Client: The target is a GIY-YIG nuclease family protein from Pseudomonadota: MAVGAKDVVPNSGKTAVYSSTAEAGTVQYVGITDNIEARSAAHLSQKGIEIDAIPGLQNISRSDARAVEQVLIEYNGLDKNGGSLINKINSISTANPIYAQSLSRGTALLKAIGYPGFK

The starting binder is a nanobody: EVQLVESGGGVVQPGGSLRLSCAASGFLIGIGIMYWYRQAAGIERELIARITGPGNIKYVDSVKGRFTISRDNSENTMYLQMNSLRAEDTGLYYCAKPQYNGAYYDGSKIWGQGTLVTVSS

Where do they meet?

Consultant: The site includes the target's helical residues E74 to N76 and loop residues from G77 to T94. The binder's CDR1 reaches target N81, G82 and F118, CDR2 lies against Y75, N76 and G82, and CDR3 meets E74, K80, N81 and T94. Numbering is sequential along each chain, with no antibody scheme. All structures and effects here are model predictions, plausible but unverified by experiment.

Client: Sort T52Y with Y105W into one of three bins: stronger binder, weaker binder, or no change.

Consultant: A much weaker binder is predicted, so the starting design stays. Binder T52 in CDR2 grazes the target around Y75 and G83, while Y105 in CDR3 rests against target K80. The variant has no reliable placement. The larger rings may crowd the interface, but either could be responsible.

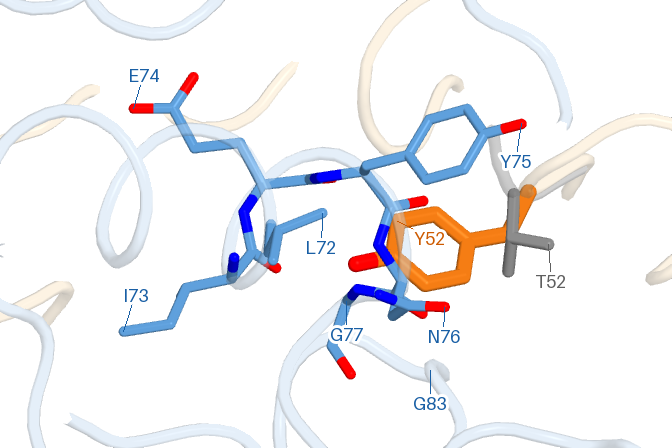
T52Y overlaid on the earlier pose, with the old side chain gray, the new one orange, and target residues including Y75, N76 and G83 blue. Here and below, any dashes link polar atoms that lie close in one sampled model; only those that persist from model to model count as bonds in the text.

Client: Tell me whether G102R affects how the binder binds the target.

Consultant: It seems to: predicted binding improves, making this the best design so far. The CDR3 glycine only brushes the target's N90 to A95 stretch, and arginine touches N90 and S91 just as lightly. Elsewhere, binder K97 gains a hydrogen bond to target Y99, and the binder's Y100 backbone gains one to target S93, so the benefit may be indirect.

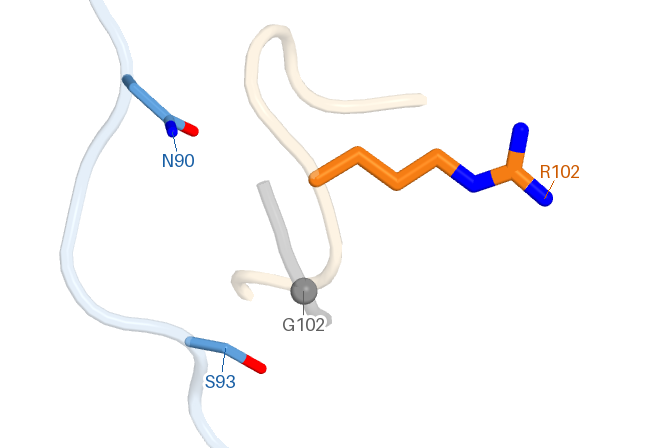
G102R beside target N90 and S93.

Client: State how P54M with Y105R alters the interaction.

Consultant: The modelled interaction is diminished, and neither is kept. Binder P54 in CDR2 sits against target Y75, while binder Y105 lies along target L78, K80 and N81, hydrogen bonding to the N81 backbone. The variant cannot be placed confidently, leaving its new contacts and each substitution's share unknown.

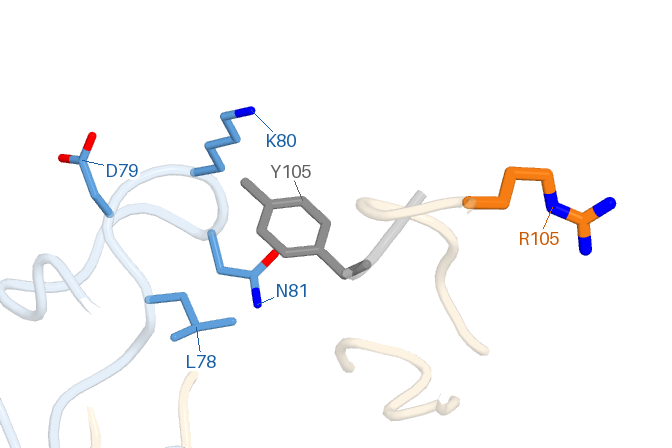
Y105R overlaid on the earlier pose, near target L78, K80 and N81.

Client: Verdict on I31V with R50Q?

Consultant: Neutral in the prediction, so the pair is not carried forward. In CDR1, valine settles against target V71, which isoleucine only skims. In CDR2, glutamine loosens the contact that arginine makes with target G82. A gain and a loss may cancel, or both may matter little.

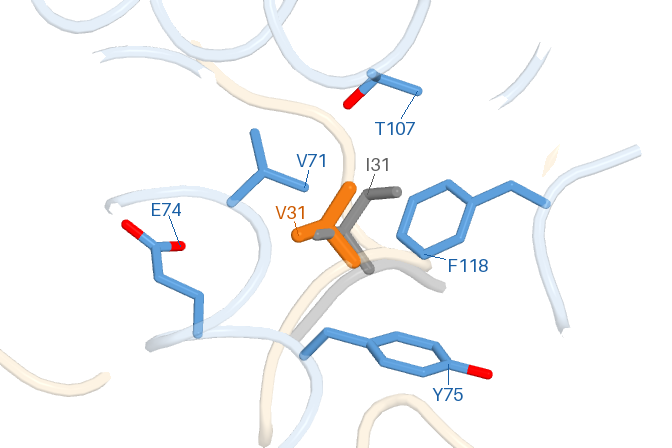
I31V among target V71, E74, Y75, T107 and F118.

Client: Should I expect I33Y with A103R to leave binding intact, or change it?

Consultant: Expect a change for the better; this becomes the best design so far. Binder I33 in CDR1 contacts target N81 and G82. Tyrosine extends that to N76, G77 and G83 and hydrogen bonds to the N76 backbone. Glycines leave backbone exposed, which plausibly suits a flat ring with a polar tip. In CDR3, R103 just reaches target I89, where alanine has no lasting contact. Tyrosine makes more visible contact, but this variant does not separate the two.

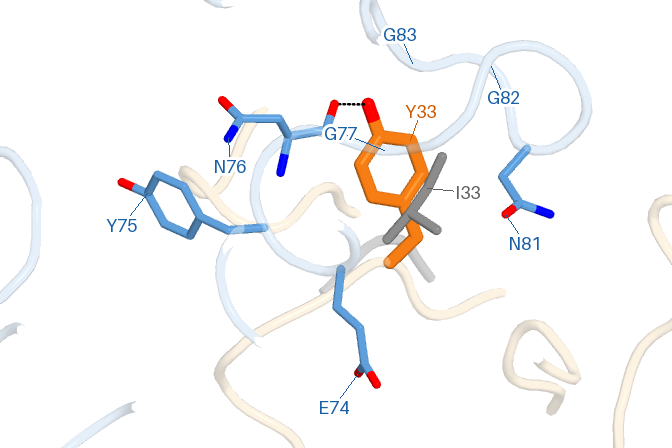
I33Y with target N76, G77, N81, G82 and G83.

Client: Does K58N with Y105M tend to improve or spoil binding?

Consultant: It tends to improve predicted binding, and both are kept. Binder position 58 in CDR2 has no steady contact either way. At 105, methionine retains packing against target L78 but gives up tyrosine's packing with K80 and N81 and its hydrogen bond to N81. Meanwhile, binder R50 gains a hydrogen bond to the target's G82 backbone, and binder R102 engages target N90 and S91. The loops may settle differently, though neither substitution can claim the credit alone.

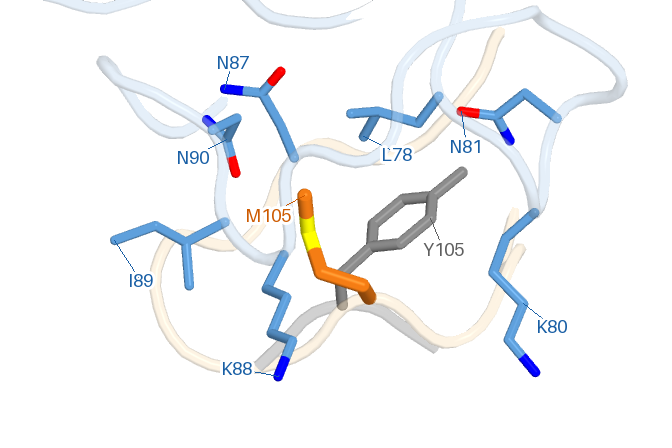
Y105M near target L78, K80, N81 and N90.

Client: Which bin for Y100F: stronger, weaker, or no change?

Consultant: Weaker, by the prediction, so tyrosine stays. Phenylalanine preserves this CDR3 residue's packing against target E74, L78 and N90 and its backbone hydrogen bonds with T94. Elsewhere, binder V2 and I31 lose packing against target T94 and T107, respectively. The hydroxyl may suit these partly polar surroundings, but the local contacts do not explain the loss.

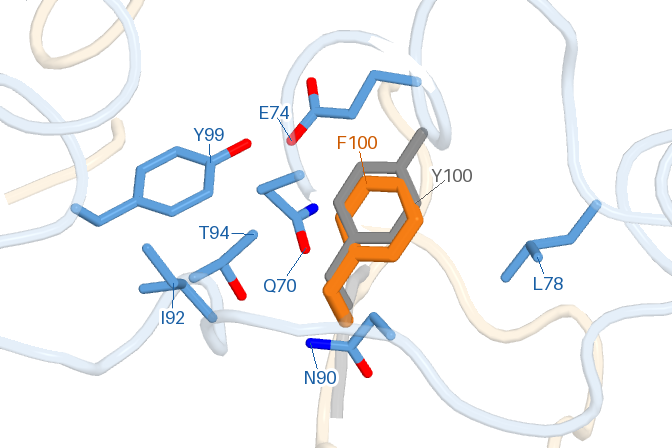
Y100F among target E74, L78, N90 and T94.

Client: Does G107Q affect binding?

Consultant: It seems to: computed binding weakens sharply, and glycine stays. This CDR3 residue lightly touches target K80 and N81, and with glutamine no dependable complex emerges. There may be too little room for a side chain, or the loop may need glycine's flexibility.

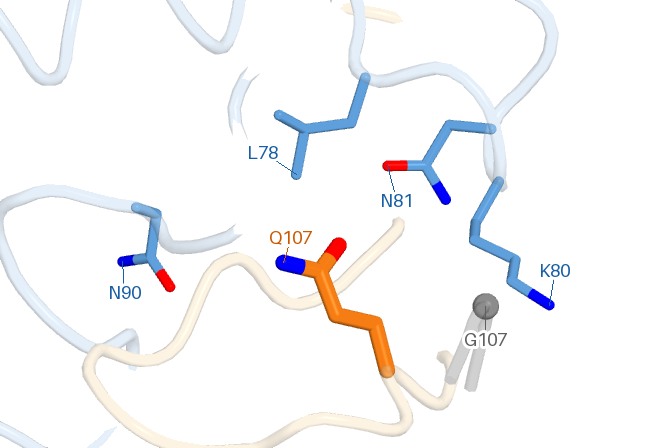
G107Q overlaid on the earlier pose, near target L78, K80, N81 and N90.

Client: State how G53V alters the interaction.

Consultant: The predicted interaction is greatly diminished, so the variant is dropped. Valine in CDR2 presses against target Y75, which glycine only grazes. However, neighbouring binder P54 loses its own packing there, and binder I31 and R102 lose theirs against target T107 and S91. The branched side chain probably makes its contact at the expense of the wider fit.

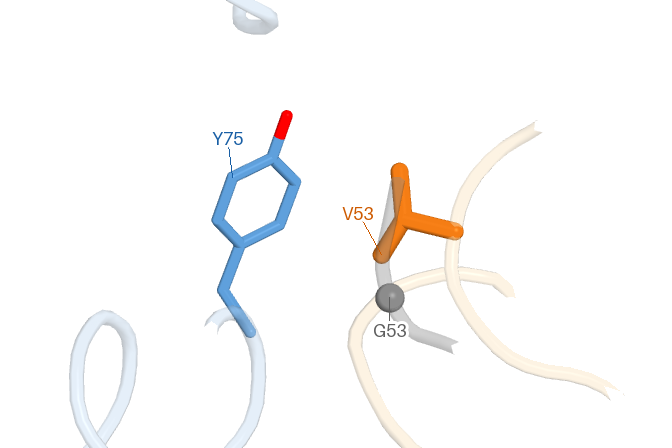
G53V beside target Y75.

Client: Verdict on Y33I with R102S?

Consultant: Detrimental in the model, and neither is kept. Isoleucine still meets target G77 and N81 but lacks tyrosine's broad coverage and its bond to the N76 backbone. Serine makes only glancing contacts, whereas binder R102 hydrogen bonds with target N90 and S91. Either loss could matter. Binder R103 is still present, so it does not make up for them.

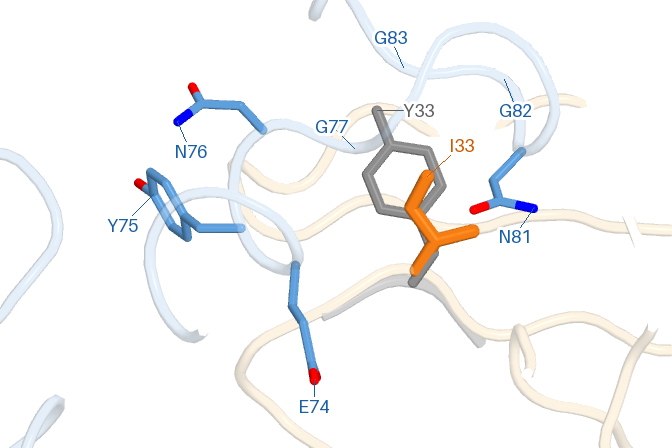
Y33I with target N76, G77, N81, G82 and G83.

Client: Should I expect R50S to leave binding intact?

Consultant: Expect a large change for the worse, so arginine stays. Binder R50 hydrogen bonds to the target's G82 backbone, while serine makes no lasting contact. Binder R102 also loses contacts with target N90 and S91. Reach may be what counts: glutamine, longer than serine, is tolerated at 50, although in an earlier design and alongside I31V.

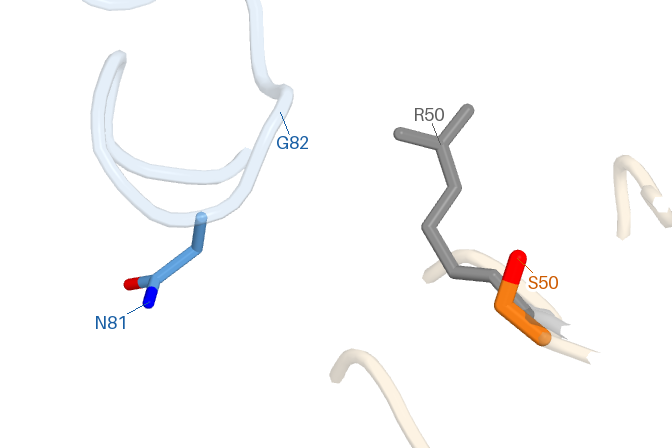
R50S near target N81 and G82.

Client: Let me know whether Y33N tends to improve or spoil binding.

Consultant: It tends to spoil predicted binding badly, and is discarded. Asparagine hydrogen bonds to the target's N81 backbone but loses the bond to N76 and all of the ring's packing. This single substitution suggests that a small polar group cannot replace tyrosine's coverage of the loop.

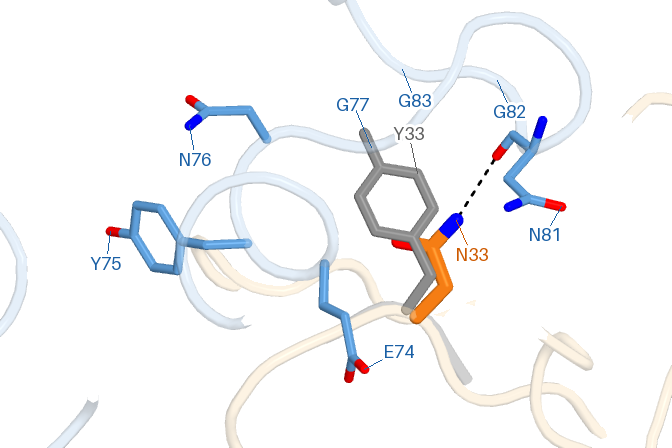
Y33N with target N76, G77, N81, G82 and G83.

Client: Sort G32S with Q99Y: stronger, weaker, or no change.

Consultant: No appreciable change is predicted, and the best design so far stands. In CDR1, serine loses glycine's faint contact with target E74 and Y75. In CDR3, tyrosine leans on target T94, which glutamine only brushes. With contacts also gained and lost elsewhere, the added packing brings no evident net benefit.

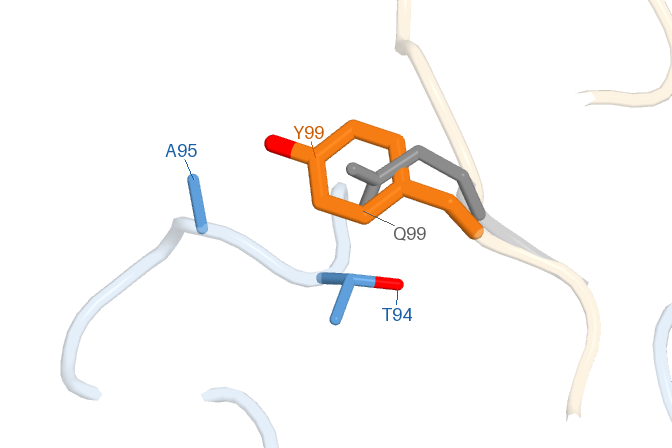
Binder Q99Y beside target T94 and A95.

Client: Tell me whether G32E affects binding.

Consultant: It seems to: modelled binding improves, and E32 is carried forward. Glutamate packs against target E74, where glycine hardly touches. That puts two negative charges close together, and binder K97 loses its salt bridge to E74, so charge does not explain the gain. Binder I31, however, gains packing against target V71 and a backbone-to-backbone hydrogen bond with Y75. Better seating of CDR1 may outweigh the repulsion.

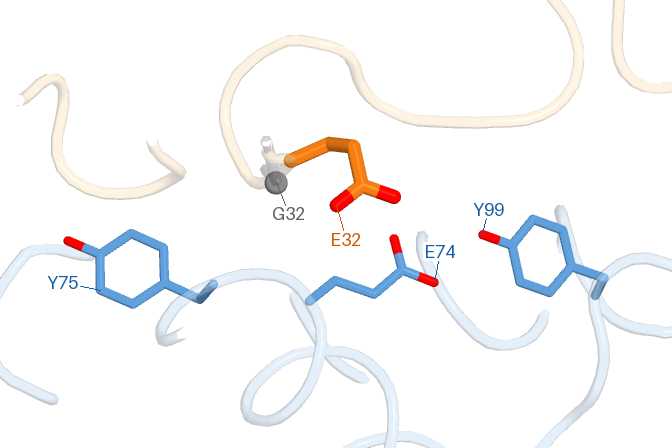
G32E near target E74, Y75 and Y99.

Client: How does Y100G alter the interaction?

Consultant: It is predicted to be severely diminished, so tyrosine remains. Binder Y100 nestles against target E74, L78, N90 and Y99 while its backbone bonds to T94. The glycine variant has no trustworthy placement. Removing the ring probably takes away an anchor and loosens the backbone that makes those bonds.

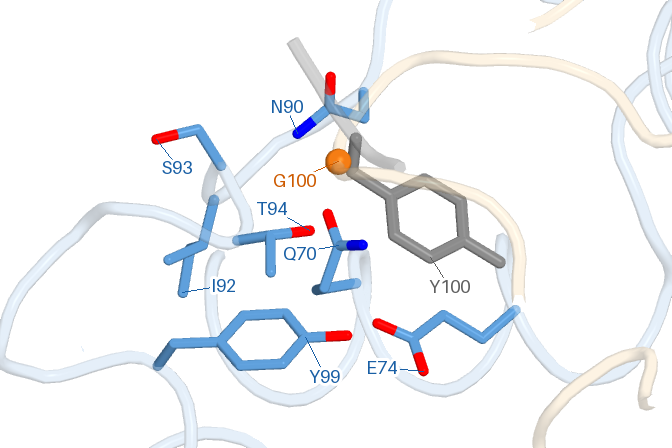
Y100G overlaid on the earlier pose, among target E74, N90, T94 and Y99.

Client: Verdict on Y33N with P54M?

Consultant: Strongly detrimental in the prediction, and neither is adopted. The pair replaces both the tyrosine covering the target's loop and the proline against target Y75, and no convincing complex results. Y33N already fares badly alone, so this says little about methionine.

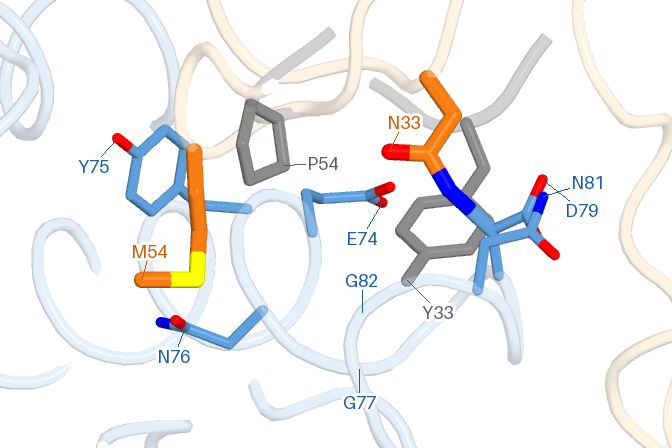
Y33N and P54M with target Y75, N76, G77, N81 and G82.

Client: Should I expect P54W with G107V to leave binding intact, or change it?

Consultant: Expect it to change much for the worse, so both are dropped. Binder P54 rests on target Y75 and binder G107 skims target K80 and N81, but the variant's placement is too uncertain to assign contacts. Crowding would fit the other variants at both positions, though position 54 is never changed alone.

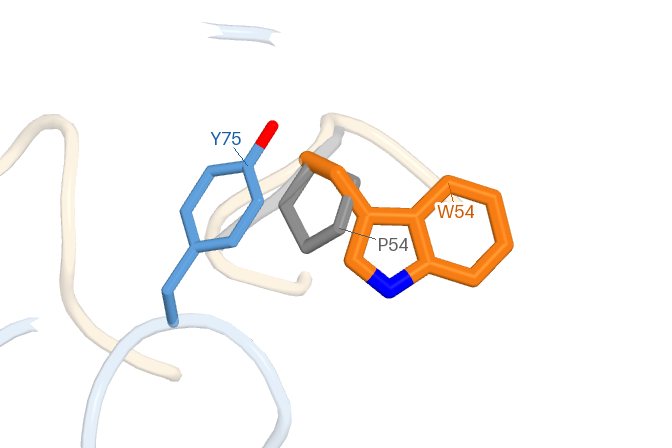
P54W overlaid on the earlier pose, beside target Y75.

Client: Which design comes out best overall?

Consultant: The one carrying G32E, I33Y, K58N, G102R, A103R and Y105M: EVQLVESGGGVVQPGGSLRLSCAASGFLIGIEYMYWYRQAAGIERELIARITGPGNINYVDSVKGRFTISRDNSENTMYLQMNSLRAEDTGLYYCAKPQYNRRYMDGSKIWGQGTLVTVSS

It is predicted to bind far better than the starting design, and its interface is modelled with confidence.

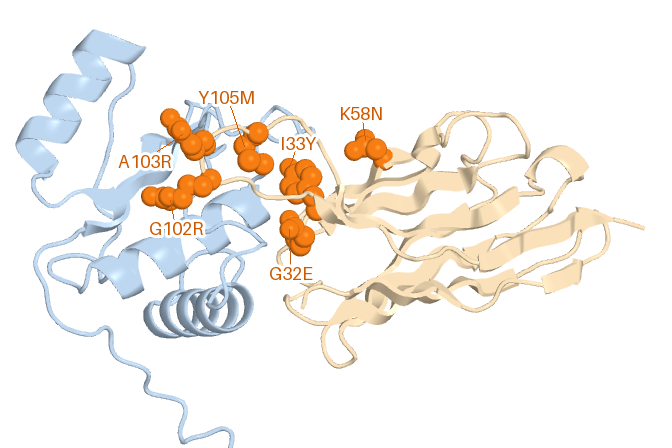
The whole final complex, with the target pale blue, the binder pale orange, and side chains that differ from the start as orange spheres.

Client: What does this target want from a binder?

Consultant: The predictions favor two tyrosine anchors. Binder Y33 covers the target's glycine-rich loop and bonds to the N76 backbone. Binder Y100 lies against target E74, L78, N90 and Y99, with its backbone bonded to T94, and even phenylalanine falls short there.

Around these, they favor polar side chains long enough to reach the target's backbone, as binder Y35 and R50 do at target N81 and G82. Nonpolar packing comes from binder I31 against target V71 and F118, binder P54 against target Y75, and binder M105 against target L78. Glutamate at binder 32 and arginine at 102 each beat glycine despite lying near like charges, target E74 and R66, perhaps by shaping their loops.

The predictions favor keeping glycine at binder 53 and 107 and, less certainly, proline at 54. They argue against shrinking binder 33, 50 or 100 to a small residue, and against adding bulk for one new contact when it disturbs the surrounding fit.